# Mutating a minibinder against a HEAT repeat protein

The target is a HEAT repeat protein from Actinoallomurus bryophytorum, or possibly one domain of it.

Target sequence: MRAEAVRAVRRLGGSLTQIVGMLADPAPVVVRAVNAALRTEPSAVPVAQLWELLAADSPAHVRLGAYERLRTSDTWTRVHVDLHLLAAHDVELGHRAHADLTAWLQGGAATTYRKPSPEAL

Starting binder: MSERDRERVERSKRRFEELKKEYEEAAGRLPDEYKPLARMILRQFEADFNALLEEHVRSGGTPRSQRDVQRALELLQRIVESLRAR

All structures and binding outcomes described here are computed predictions, not laboratory measurements.

1. In the starting binder, the first incumbent, Ile41 of helix 2 rests against the target's Leu83, Leu101 and Leu105, while binder Asp48 and Leu83 only graze the target. What does I41L+D48P+L83R do?

Result: A large predicted loss, with no reliable placement on the target. Proline probably disrupts helix 2, though the reshaped side chain at 41 or the new charge near target Leu83 could also contribute.

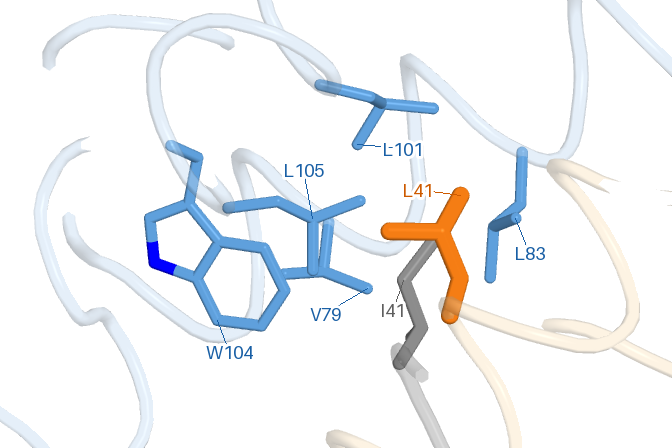
I41L with target Val79, Leu83, Leu101, Trp104 and Leu105, showing the old side chain in gray, the new in orange and target residues in blue. The close-ups each come from a single predicted structure, whose polar contacts are dashed; the text follows the consensus of the predictions, so the two can differ.

2. Binder Leu37, a helical turn from Ile41, shares its contacts with target Leu101 and Leu105. How does L37Q+I41M fare?

Result: This candidate is expected to be a much weaker binder, and its bound position is uncertain. Polar glutamine and flexible methionine may together fit the target's leucine patch poorly.

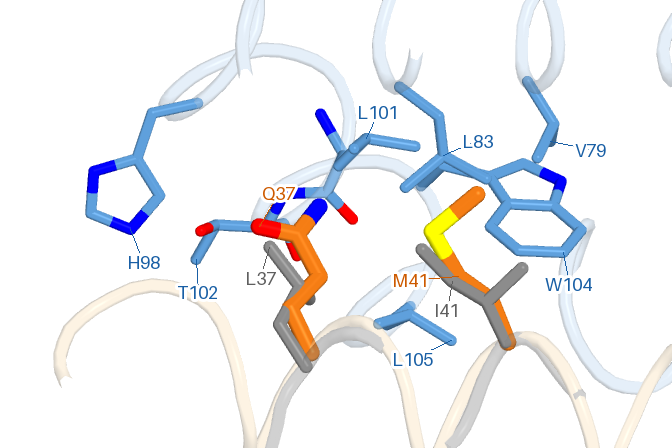
L37Q+I41M overlaid on the incumbent's pose, with target Leu83, His98, Leu101 and Leu105.

3. On binder helix 3, Asp68 forms a salt bridge with target Lys115, while Arg78 hydrogen-bonds to the backbone of target Ala120 and touches Leu121 beside it. What follows from D68N+R78E?

Result: Predicted binding is reduced, and no dependable complex emerges. Asparagine lacks the charge for a salt bridge and glutamate cannot donate hydrogen bonds as arginine does, so either mutation could be responsible.

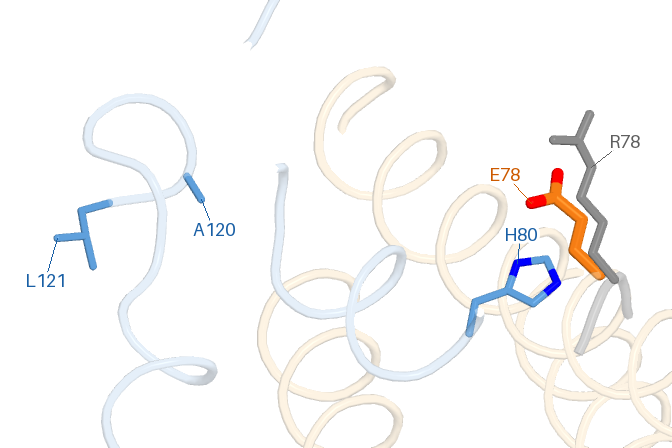
R78E with target His80, Ala120 and Leu121.

4. The binder's loop residue Pro31 meets target His89, and its Tyr34 on helix 2 lies against target Leu86 and His98. Binder Leu83 skims target Leu83 and Ala87. How does P31N+Y34W+L83V compare?

Result: It is less likely to bind, by the model, which cannot place it with confidence. A looser loop, a bulkier ring at 34 and a shorter side chain at 83 are all possible causes.

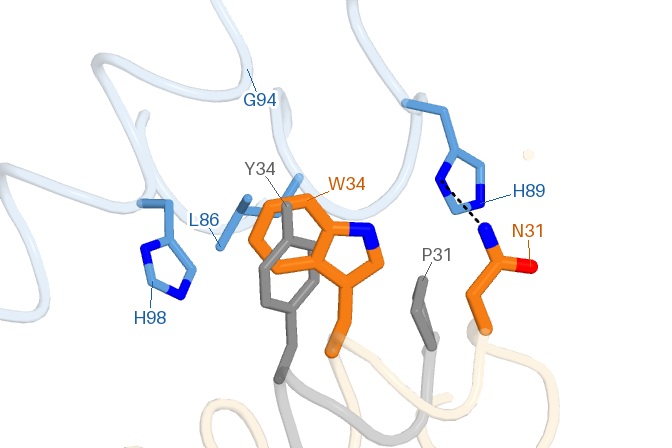
P31N+Y34W with target Leu86, His89, Gly94 and His98.

5. Binder Tyr34 and Leu37 cover target Leu86, His98, Leu101 and Leu105, and binder Ala72 on helix 3 sits against target Trp76. What is the effect of Y34D+L37W+A72G?

Result: Predicted binding is greatly reduced, leaving no trustworthy pose. Aspartate removes an aromatic surface, tryptophan may crowd the target's leucines, and glycine tends to destabilize helices; their shares cannot be separated.

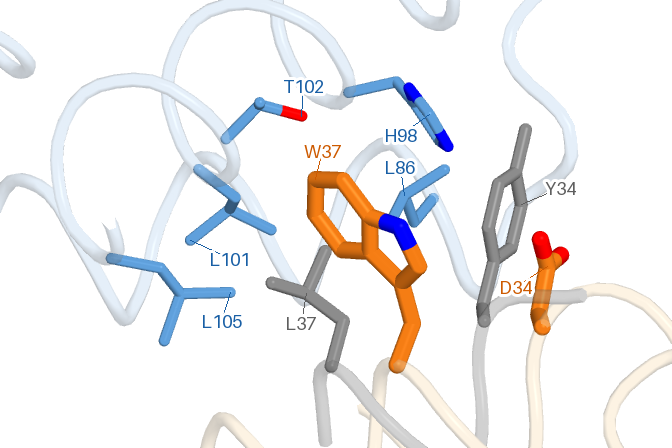
Y34D+L37W with target Leu86, His98, Leu101 and Leu105.

6. Along binder helix 2, Ile41 sits among three target leucines and Ala51 touches target Tyr113. What happens with I41K+A51E?

Result: The model finds this candidate far less likely to bind and settles on no clear arrangement. Burying lysine's charge among leucines is the likeliest cost, although the glutamate may add to it.

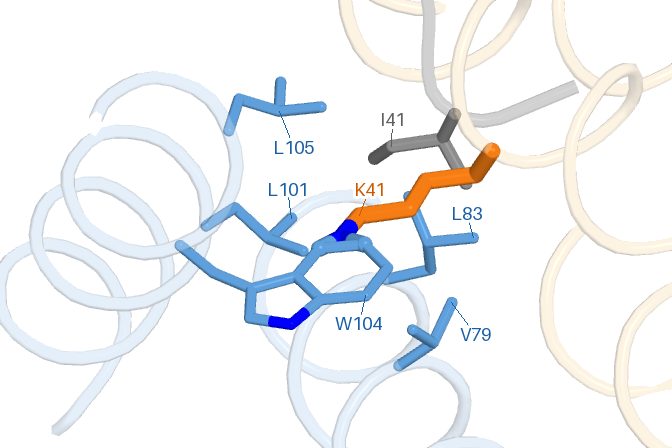
I41K with target Val79, Leu83, Leu101, Trp104 and Leu105.

7. Binder Leu52 on helix 2 contacts target Tyr113, and binder Arg71 on helix 3 lies along target Pro116, Pro118 and Leu121. Where does L52M+R71H stand?

Result: Predicted binding is essentially unchanged, and the incumbent stays. His71 keeps the same partners, while Met52 trades target Tyr113 for Pro116. Elsewhere, binder Leu83 gains contact with target Leu83 and binder Arg86 loses target Ala88. These exchanges appear to balance.

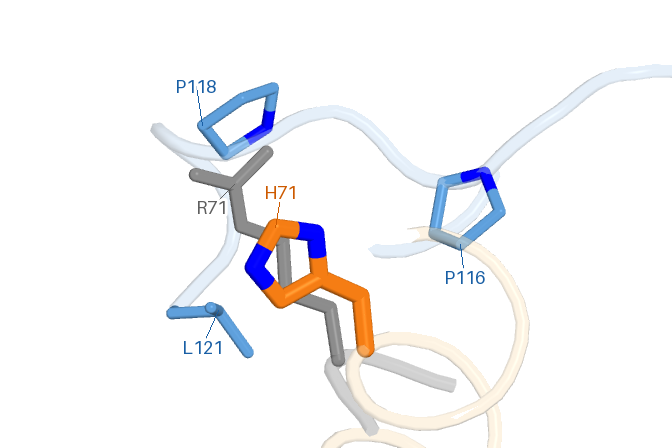
R71H with target Pro116, Pro118 and Leu121.

8. Binder Ser82, late in helix 3, hydrogen-bonds to target His80 and touches target His84, while the binder's Pro31 leans on target His89. What does P31S+S82D bring?

Result: A predicted gain makes this candidate the incumbent. Asp82 hydrogen-bonds to target His84 and stays close against it, whereas Ser31 hardly reaches target His89. A carboxylate is a good partner for histidine, which suggests Asp82 helps, but neither mutation is tested alone.

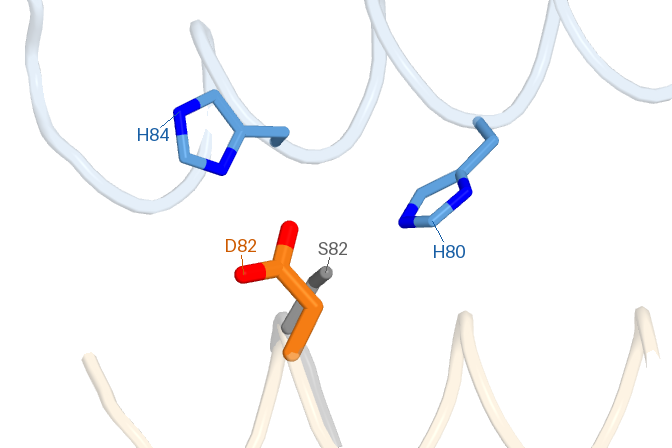
S82D with target His80 and His84.

9. In this incumbent, binder Asp68 retains its salt bridge with target Lys115, and binder Leu75, also on helix 3, contacts target Trp76 and Pro116. How does D68P+L75I fare?

Result: The candidate is expected to be a weaker binder. Ile75 meets target Trp76 and His80, but Pro68 only brushes target Pro118. Binder Leu52, Arg78 and Ile79 gain contacts with target Trp76, His80 and Leu83 respectively, while binder Tyr23 loses that leucine. The missing salt bridge or proline's effect on the helix may outweigh the additions.

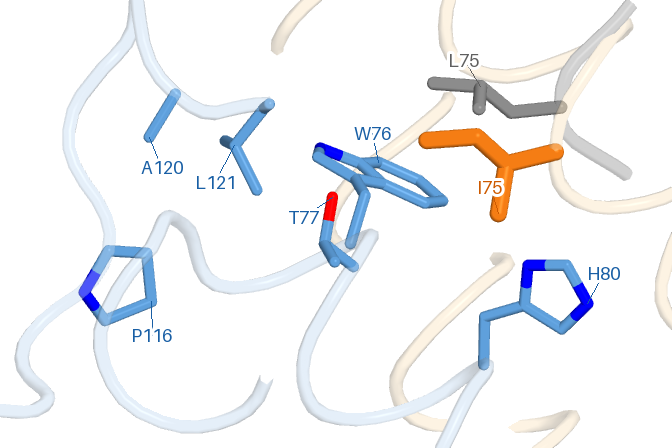
L75I with target Trp76, Thr77, His80 and Pro116.

10. Binder Leu83 now rests on target Leu83. The binder's terminal Arg86 hydrogen-bonds to target His84 and lies across target Ala87 and Ala88. What comes of L83V+R86F?

Result: A large predicted loss, without a credible bound structure. Phenylalanine's side chain cannot replace arginine's hydrogen bonding, and valine has less reach and suits helices less than leucine, so both may loosen this end of the binder.

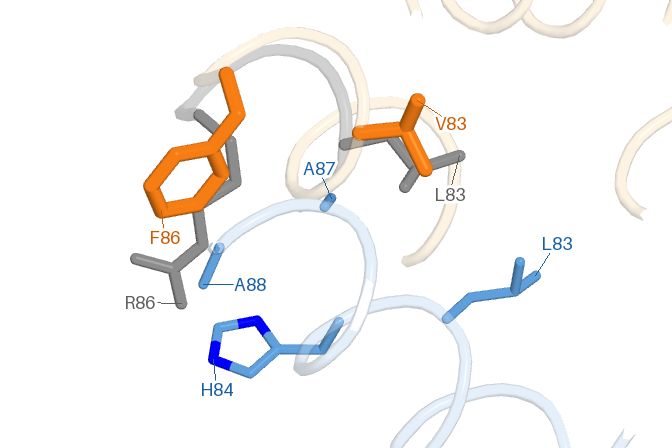
L83V+R86F with target Leu83, His84, Ala87 and Ala88.

11. Binder Ile41 contacts target Leu83, Leu101, Trp104 and Leu105. Binder Ser59 on helix 2 has no lasting partner, and binder Leu75 touches target Trp76 and Pro116. What does I41T+S59I+L75I do?

Result: Predicted binding is improved, and all three mutations are carried forward. The binder shifts: Thr41 keeps only target Leu83, Ile75 meets target Trp76 and His80, and Ile59 still makes no steady contact. Binder Tyr34 gains target His89, binder Gln44 gains target Leu105, and binder Leu37 exchanges that leucine for target His98. Threonine, smaller than isoleucine but similarly branched, may permit a better seating, though no mutation can be credited alone. L75I also appears in candidate 9, so its companions seem to matter.

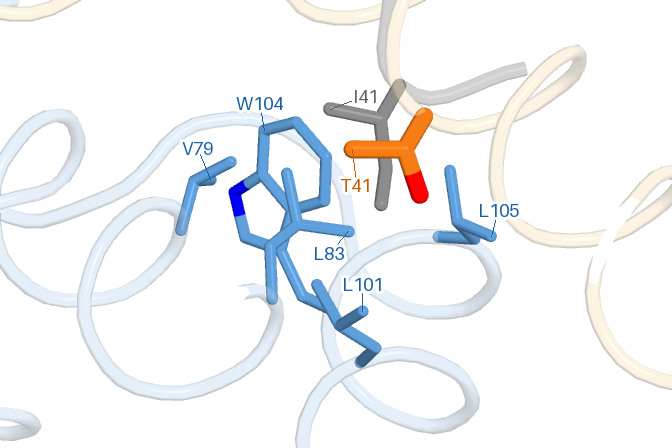
I41T with target Val79, Leu83, Leu101, Trp104 and Leu105.

12. Binder Tyr23 reaches from helix 1 to target Leu83, while binder Glu54 on helix 2 has no consistent target contact. How does Y23R+E54Y compare?

Result: It is much less likely to bind, by the model, and its placement is unresolved. Putting a charge where an aromatic ring met leucine is a plausible cause, though an effect of Tyr54 cannot be excluded.

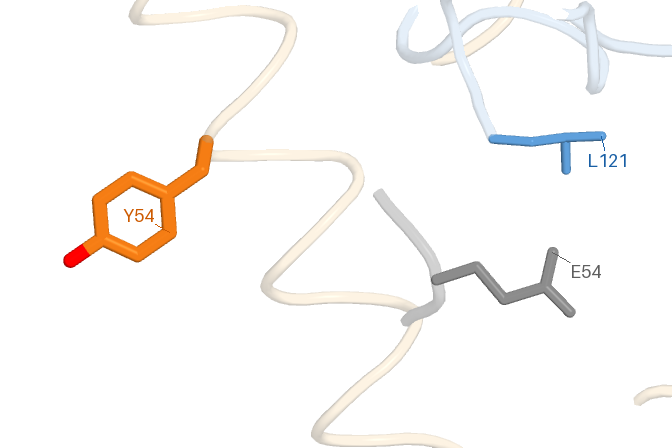
E54Y overlaid on the incumbent's pose, with target Leu121.

13. Binder Met40 on helix 2 lies against target Leu105, and binder Leu83 now makes only glancing contact with target Ala87. What is the effect of M40R+L83F?

Result: This candidate is expected to be a stronger binder and becomes the incumbent. Phe83 engages both target Leu83 and Ala87, and Arg40 retains target Leu105, presumably through its aliphatic stem. The larger ring probably fills hydrophobic space that leucine left open, although arginine may share the credit.

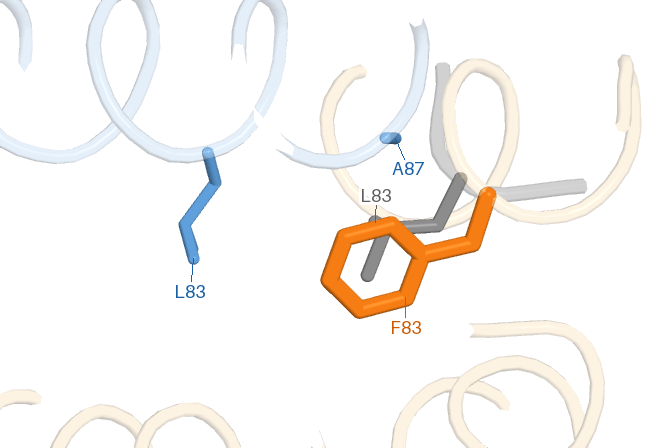
L83F with target Leu83 and Ala87.

14. Binder Thr41 now touches target Leu83 and Leu101, and binder Ile79 on helix 3 fits against target His80 and Leu83. What happens with T41S+I79F?

Result: Predicted binding is sharply reduced, and the model offers no firm pose. Serine gives up a methyl group beside the target's leucines, while phenylalanine may be too bulky at 79.

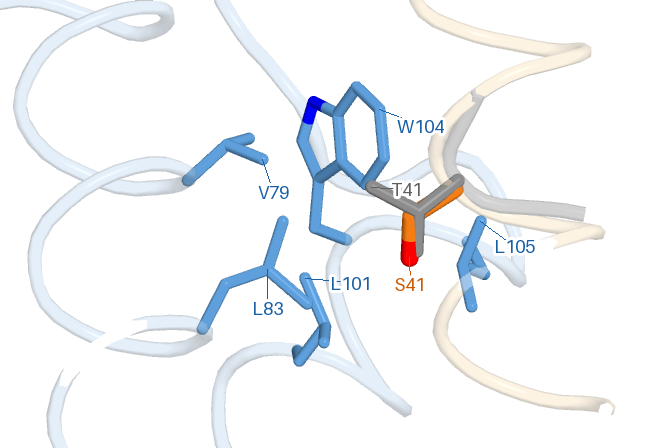
T41S with target Val79, Leu83, Leu101, Trp104 and Leu105.

15. The binder's loop residue Ser31 scarcely meets target His89, while its Thr41 sits against target Leu83 and Leu101. Where does S31Q+T41L stand?

Result: The predicted loss is large. Gln31 touches and hydrogen-bonds to target His89, and Leu41 adds target Trp104 and Leu105. However, the binder shifts, separating its Tyr23 from target Leu83 and its Tyr34 from target His89. The larger side chains may gain local contacts at the expense of the overall fit.

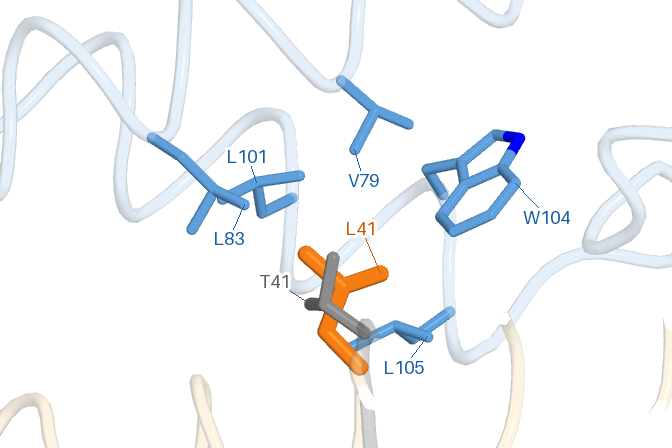
T41L with target Val79, Leu83, Leu101, Trp104 and Leu105.

16. Binder Leu52 and Ala72 both contact target Trp76, and binder Asp82 hydrogen-bonds to target His80 and His84. What follows from L52M+A72L+D82H?

Result: A much weaker binder is expected. Met52 and Leu72 still touch target Trp76, Met52 adds target Tyr113, and His82 bonds to both target histidines, so the contacts do not explain the outcome. Crowding at 72 or the lost negative charge at 82 might.

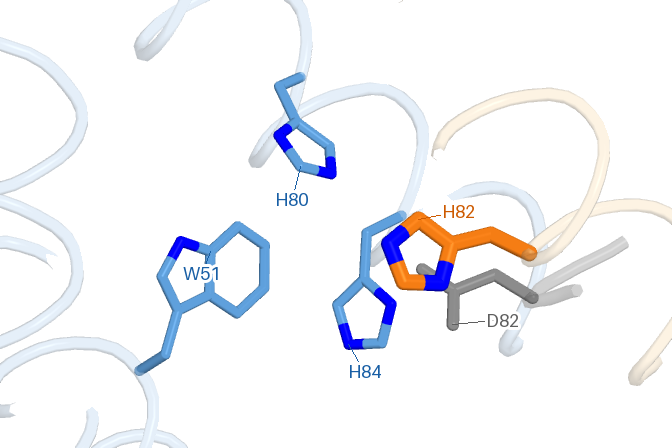
D82H with target Trp51, His80 and His84.

The best design overall is candidate 13, which carries P31S+M40R+I41T+S59I+L75I+S82D+L83F. It shows a large predicted gain over the start, and its interface is modelled with confidence.

Final binder: MSERDRERVERSKRRFEELKKEYEEAAGRLSDEYKPLARRTLRQFEADFNALLEEHVRIGGTPRSQRDVQRALEILQRIVEDFRAR

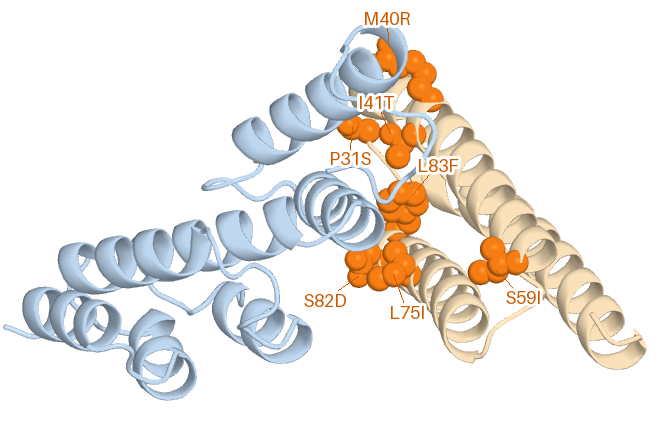
The whole final complex, with the target in pale blue, the binder in pale orange and side chains that differ from the start as orange spheres.

The predictions favor a binder that covers the target's hydrophobic surface with side chains of well-matched size. Target Leu83 is surrounded by binder Tyr23, Thr41, Ile79 and Phe83, and target Trp76 by binder Phe45, Asp48, Leu52, Ala72 and Ile75. Binder Tyr34 and Leu37 cover the area around target His98 and Leu101, while the long side chains of binder Arg40 and Gln44 reach target Leu105. The preferred binder combination has a small branched residue at 41, aromatic rings at 23, 34 and 83, aliphatic residues at 37, 75 and 79, and alanine at 72.

For polar contacts, the predictions favor binder Asp82 facing target His80 and His84, and binder Arg86 bonding to the backbone of target Ala87. Binder Arg71 ends up paired with target Asp74 and Thr77, although histidine is tolerated there in the starting pose.

The predictions disfavor candidates with proline or glycine in the binder's contact helices, charge at 23, 34 or 41, leucine, methionine or serine at 41, valine at 83, phenylalanine at 86, or extra bulk at 37, 72 or 79. Because every candidate combines mutations, these preferences for single positions remain inferences.